# Mutating a minibinder against a PqqD family chaperone

This site asks a binder to satisfy several kinds of chemistry at once. Its strands expose backbone groups that need hydrogen-bond partners, and its aromatic rings, which suit nonpolar cover, lie among charged arginines. The target was a PqqD family peptide modification chaperone from Pseudomonadota, possibly a single domain of it, and the binder was a 92-residue miniprotein. All structures and binding effects described here came from computational prediction, not from experiments.

Target sequence: MAASLFSASWYRVAPLRLRLRSHAEIHRQRFRGEVWYVLQDHQTGRFHRLSPSANLMMSLMDGRRTIAAIWDLVGQKSGDDPPTQDEVISLLSQLHSSDLLQGEMPPTSMNWASAPLPPCAEIF

Starting binder: QPLPGPDTDIEDLNPEQFLVWLETPGPALAGEGGEYIGPRRVVPPELQERVQRDRRALVEEVRDNPGLSQDELNDAFDRYIQRNRAYFDALR

Structure prediction before any mutation:
């Protein structure tokens, strides 16, 4: 059964305008033509290894672009292997659970049981 | 000694900086102090265990040879990467 590019839950995240919290710092590591990415969380002292697709999506999160616009841009740059909408939702959920996101709160009528917690600095 | 900055050309780290970076599991390529973030994760446990053992061996090699030149250090790191090629390819 082929994974769908689209998700029934997309409407929950698509309009959000998100950015990384200021204590999150991405490190780019290079050696003899190879590049890798690590996120340093200055608040907890933890490090997270980032996939290239996670790094690309997060680099586009400027608080002004919607998640939908970012997904479109990443799809244009990804050739034959774009992330699915479910994969984007999963990435945002991982970032949120690690307290790495901030930005626009979703409307209160949204069902948050199946979506990431709102990335909002006032929550913490 | 502080960790290297956010844009690190690993081949430019002198031995002291290299040891700080390599001994800090989170920022080192073979270390693990946090969770993987991304839509896909494929690193079999035996690859993780081997690369961590080889990282510790590389630390000892650098410590035991304080006169290493930059080229010798970079060649040692390159051999370590190539020995663990499957692991580092999985990180891309």
């Amino acid at each position: 059964m082929a994974a769908s590019l689209f998700s029934a839950s997309w409407y929950r995240v698509a309009p959000l305008r998100l950015r990384l919290r200021s204590h999150a710092e991405i490190h780019r590591q290079r050696f003899r033509g190879e590049v890798w990415y690590v996120l340093q969380d200055h608040q907890t002292g933890r490090f997270h290894r980032l996939s290239p697709s996670a790094n690309l999506m997060m680099s586009l999160m400027d608080g002004r672009r919607t998640i939908a616009a970012i997904w479109d841009l990443v799809g244009q740059k990804s050739g034959d292997d774009p992330p699915t909408q479910d994969e984007v939702i999963s990435l945002l959920s991982q970032l949120h659970s690690s307290d790495l996101l901030q930005g626009e709160m979703p409307p209160t009528s949204m069902n948050w049981a199946s979506a990431p917690l709102p990335p909002c600095a006032e929550i913490f | 000694q502080p960790l290297p900055g956010p844009d690190t050309d690993i081949e430019d780290l002198n031995p002291e900086q290299f040891l700080v970076w390599l001994e800090t599991p989170g920022p080192a390529l073979a270390g693990e102090g946090g969770e993987y973030i991304g839509p896909r994760r494929v690193v079999p446990p035996e690859l993780q265990e081997r690369v961590q053992r080889d990282r510790r061996a590389l630390v000892e090699e650098v410590r035991d040879n304080p006169g290493l030149s930059q080229d010798e250090l970079n060649d040692a790191f390159d051999r370590y990467i190539q020995r663990n090629r499957a692991y580092f390819d999985a990180l891309r």

In the starting model, a short binder strand paired with target R28 and R30, while the loop around binder I37 paired with target R49 and S51. The binder's third helix lay against target F31, R32 and E34. Each mutant was built on the running best and compared with it.

## E35R

Binder E35, in a loop, only grazed target F47, H48 and R49. With arginine there, predicted affinity increased, and the mutant became the running best. In a shifted pose, R35 lay against target H48 and P119, and its backbone hydrogen-bonded to H48 and R49. The gain may have come from this closer seating of the loop, since the new charge formed no salt bridge.

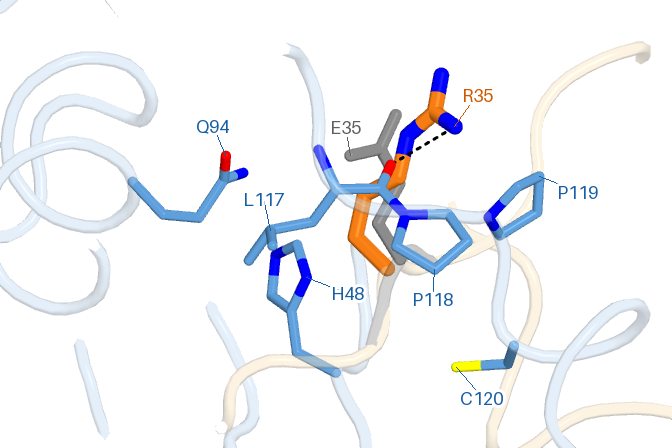
E35R near target H48, Q94 and P119, with the old side chain in gray, the new one in orange and target residues in blue. Here and below, any dashes link polar atoms that lie close in one sampled model; the description keeps to bonds found in a majority of the models.

## P39R

Binder P39, further along that loop, rested against target E87. The arginine mutant was a poorer predicted binder. R39 formed a salt bridge with target D81, but the pose moved and the binder lost contacts with target P118, P119 and C120. The ion pair apparently did not make up for those contacts or for proline's rigidity.

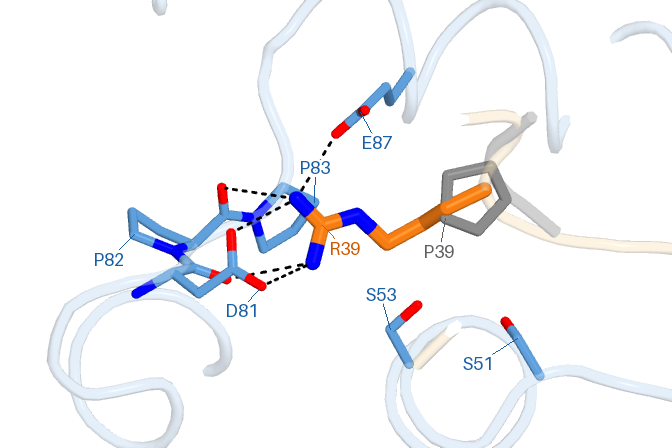
P39R with target D81, E87 and nearby residues.

## I10A

Binder I10, just past the short strand, nestled against target Q29, F31 and W36 and shared a backbone hydrogen bond with R30. Alanine sharply reduced predicted binding. The pose shifted, and A10 kept the backbone bond and the F31 contact but no longer reached Q29 or W36. A methyl group was probably too small to fill the space beside the two rings.

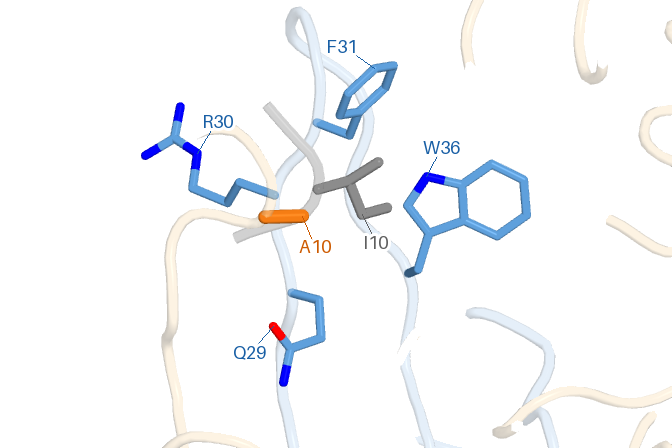
I10A beside target Q29, R30, F31 and W36.

## R55M

Binder R55, in the second helix, lay against the target's terminal F124 and hydrogen-bonded to its backbone. Predicted affinity decreased with methionine. M55 made no lasting target contact, and the shifted binder also let go of target P119 and C120. Methionine cannot donate a side-chain hydrogen bond, so it may have released a tether to the target's tail.

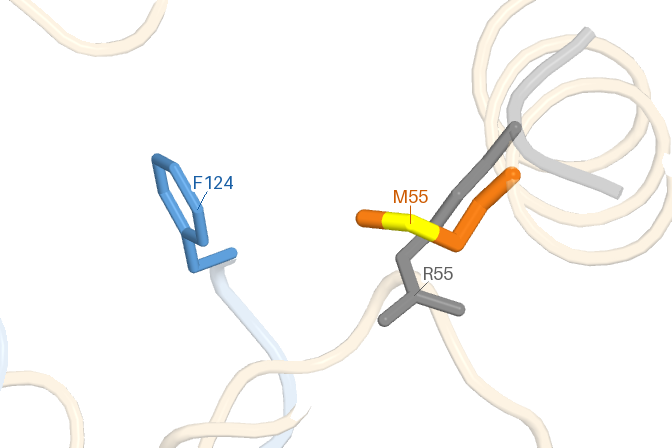
R55M and target F124.

## E11A

Binder loop residue E11 touched target F31 and hydrogen-bonded to the backbone at R30 and R32. Trimming it to alanine gave a poorer predicted binder. Only the F31 contact survived at this position, and the binder's N-terminal segment rearranged. The glutamate probably helped hold this stretch against the target's backbone.

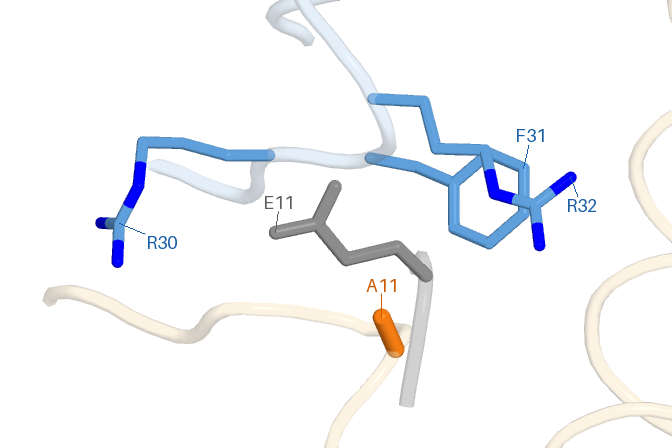
E11A next to target R30, F31 and R32.

## F77Y

Binder F77, in the third helix, contacted target F31 and W36. With tyrosine in its place, predicted affinity decreased steeply. Y77 still touched F31 but lost W36 as the pose changed. The added hydroxyl may have been hard to fit, or to solvate, in this aromatic cluster.

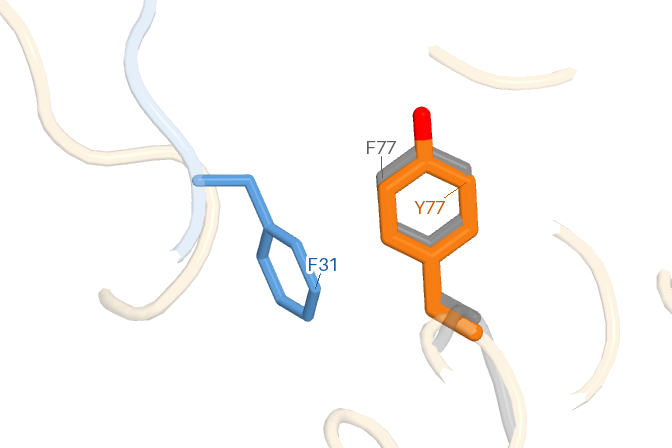
F77Y near target F31, with the old binder overlaid on the new pose.

## D9Y

Binder D9, in the short strand, lay along target R30, forming a salt bridge with its side chain and a hydrogen bond with its backbone. Predicted binding was reduced by tyrosine. Y9 leaned against R30 but made neither polar interaction. Binder D7 took up a salt bridge to R30 in the shifted pose, which apparently was not enough to compensate.

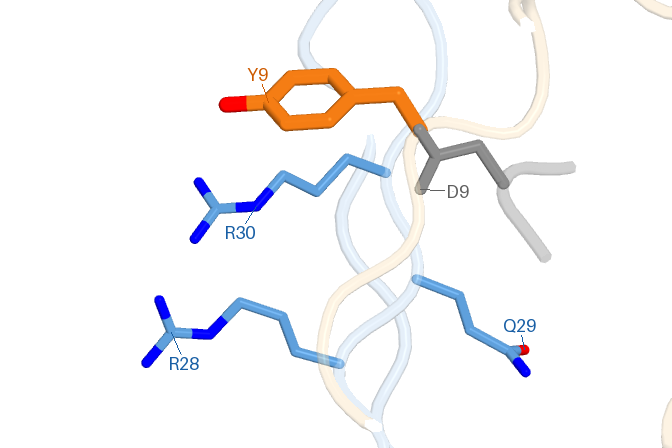
D9Y alongside target R28, Q29 and R30.

## D9S

The same aspartate, binder partner of target R30, was next changed to serine. This mutant was also a poorer predicted binder. The pose moved, and S9 hardly reached R30. Since a large and a small neutral residue both fell short, the negative charge was probably what mattered.

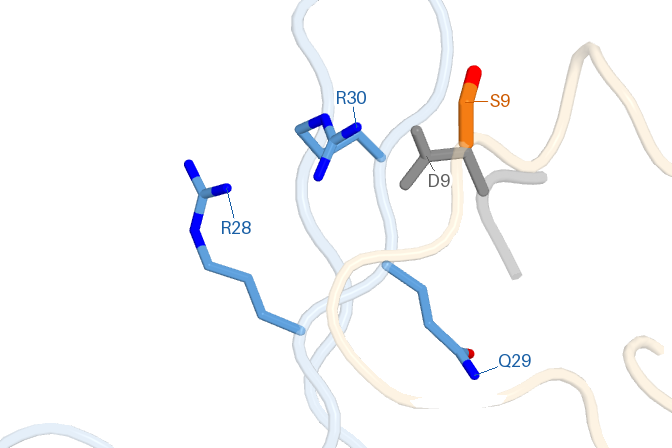
D9S alongside target R28, Q29 and R30.

## P25A

Binder P25, in the first helix, pressed against target V38, F47, R49 and C120. Alanine improved predicted binding, and this mutation joined R35 in the running best. A25 only brushed target Q29 and V38. In the new pose, binder P6 paired with the backbone of target R28, and binder D7 formed salt bridges with R28 and R30.

Removing the proline ring may have let the helix settle differently. However, similar strand contacts had appeared with D9Y, so they alone did not explain the gain.

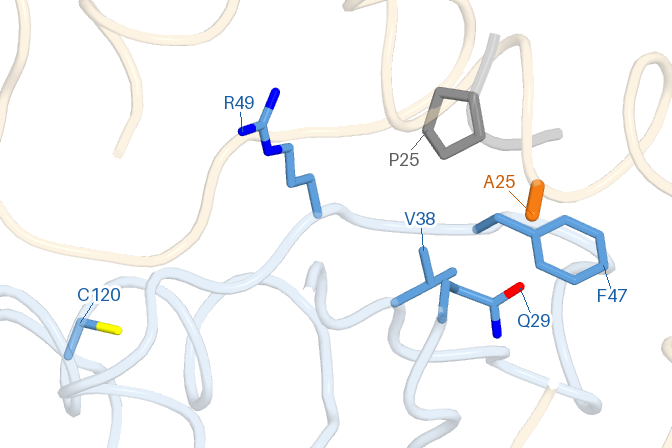
P25A among target Q29, V38, F47, R49 and C120.

## Y36Q

Binder loop residue Y36 lay over target R49 and S51. With glutamine, predicted binding was essentially unchanged, and tyrosine was kept. Q36 stayed against R49 and hydrogen-bonded to it, while its backbone bonded to target Q94. Polar contacts seemed able to stand in for the ring.

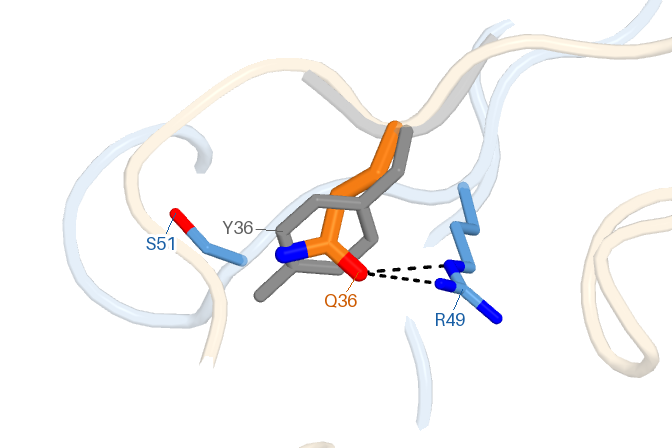
Y36Q with target R49 and S51.

## D75E

Binder D75, in the third helix, formed a salt bridge with target R32. Lengthening it to glutamate left predicted affinity about level, so aspartate stayed. E75 made the same bridge, suggesting that the flexible arginine could accommodate either acid.

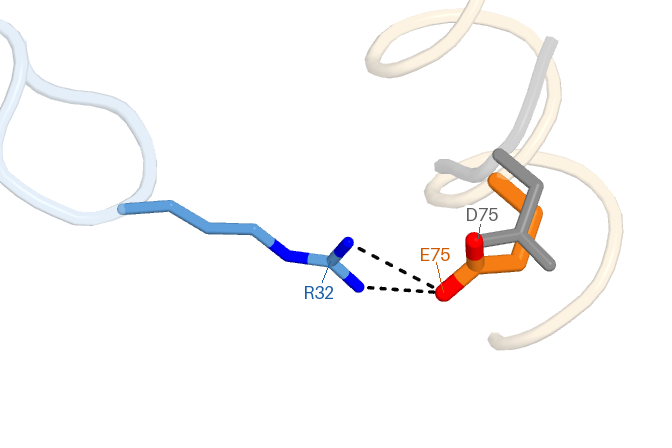
D75E and target R32.

## L91F

Binder L91, at the end of the third helix, touched target R49. The phenylalanine mutant was a comparable predicted binder and was not adopted. F91 also lay against R49, and its larger surface found no further partner.

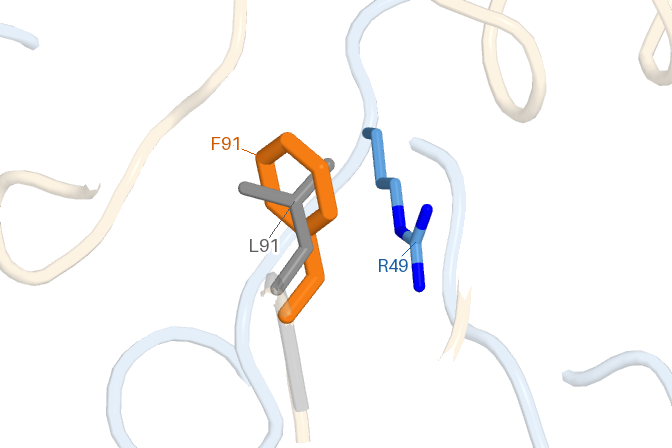
L91F beside target R49.

## I10Q

In the running best, binder I10 contacted target R30, F31 and W36 and kept its backbone bond to R30. Glutamine greatly reduced predicted binding. The mutant could not be placed on the target with confidence, so its contacts were unknown. Taken with I10A, this suggested that the position needed both bulk and nonpolar character.

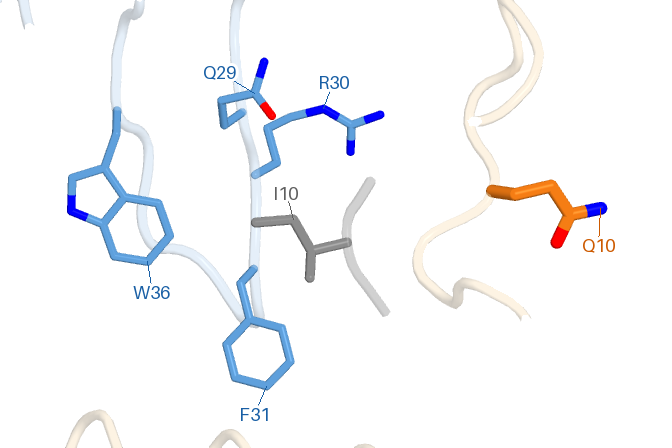
I10Q overlaid on the earlier design's pose, near target Q29, R30, F31 and W36.

## L91E

Binder L91, the neighbor of target R49, was then changed to glutamate. Predicted affinity stayed about the same, and leucine was retained. E91 made no steady target contact despite its complementary charge, which implied that the leucine's contact had contributed little.

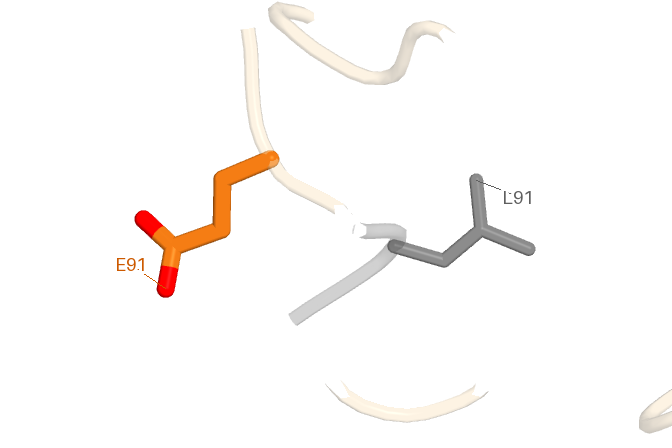
L91E, with the old binder overlaid on the new pose and no target residue close enough to draw.

## G34N

Binder G34, in the loop, skimmed target F47 and H48. Asparagine left predicted binding practically unchanged and was not carried forward. N34 found no lasting partner. Binder R35 lost its backbone bond to target H48 but gained contact with F47, so these small changes may have canceled out.

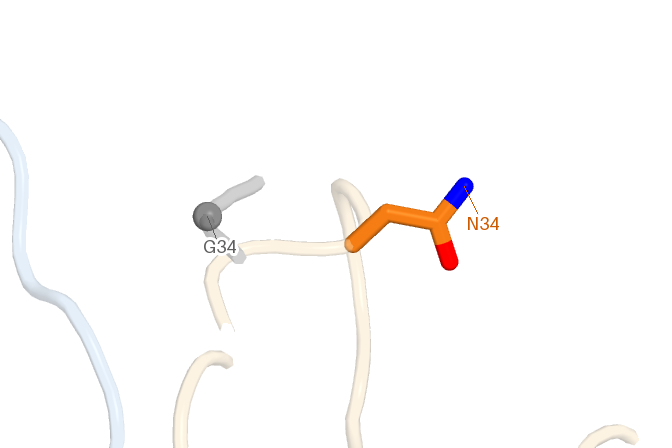
G34N, with the old binder overlaid on the new pose and no target residue near enough to show.

## L91V

Valine was also tried in place of binder L91, against target R49. Predicted affinity held steady, and the running best stayed as it was. V91 kept the R49 contact. With aromatic, acidic and smaller aliphatic residues all tolerated, the position looked peripheral.

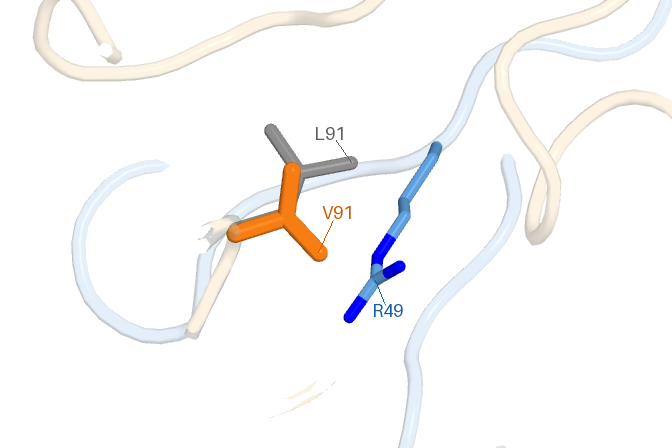
L91V beside target R49.

## R35P

Binder R35 now rested against target H48, with backbone hydrogen bonds to H48 and R49 and further hydrogen bonds to S97 and S98. The proline mutant was a better predicted binder and became the running best. P35 kept only the packing and backbone bond with H48. Proline may have stiffened the loop in a suitable shape. Both arginine and proline engaged H48 more closely than the original glutamate, which pointed to loop placement over positive charge.

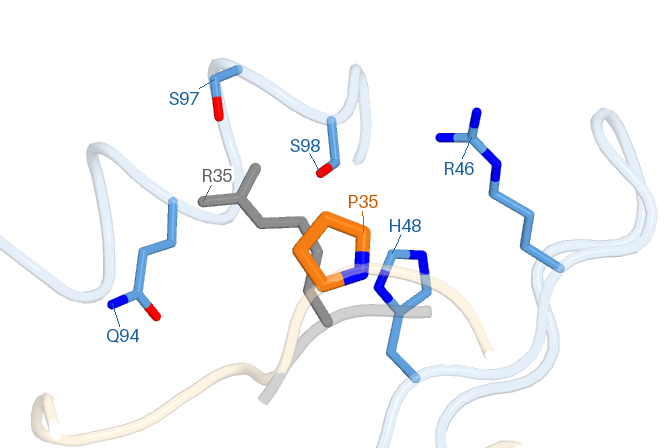
R35P with target R46, H48, Q94, S97 and S98.

## R85K

Binder R85, in the third helix, formed a salt bridge with target E34. Lysine made no appreciable difference to predicted binding, and arginine was kept. K85 had no steady target contact, so this bridge was probably dispensable.

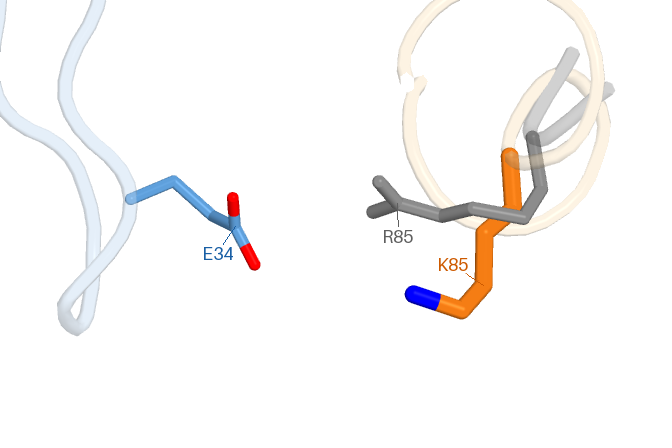
R85K and target E34.

## The final design

The best design overall carried P25A and E35P, the latter reached by way of arginine. It was a far better predicted binder than the start, and its interface was modelled with confidence.

Final binder: QPLPGPDTDIEDLNPEQFLVWLETAGPALAGEGGPYIGPRRVVPPELQERVQRDRRALVEEVRDNPGLSQDELNDAFDRYIQRNRAYFDALR

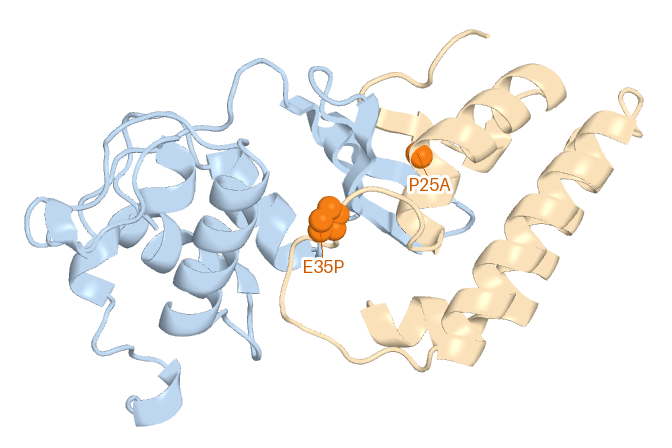
The final complex, with the target in pale blue, the binder in pale orange and the side chains that differ from the start as orange spheres.

## What this target wants

The predictions favored nonpolar cover for target F31 and W36, supplied by a bulky aliphatic side chain at binder position 10 and phenylalanine at 77. Shrinking the former, or adding polarity at either, brought the largest predicted losses. Beside this cluster they favored an acid at binder position 9, facing target R30, and glutamate over alanine at 11.

Backbone pairing framed the final model: binder residues 6 to 10 ran along target R28 and R30, and binder residues 34 to 37 along target F47 to S51. Binder I37 also contacted target H48, L50 and L95, though it was never mutated. The predictions preferred alanine to proline at binder position 25, near target V38, and proline at 35, against target H48.

Binder positions 34, 36, 75, 85 and 91 tolerated the substitutions tried, whereas arginine at 39 and methionine at 55 were disfavored. The predictions gave no support to trading an existing fit for an extra salt bridge. They favored an intact nonpolar cluster and a well-seated backbone.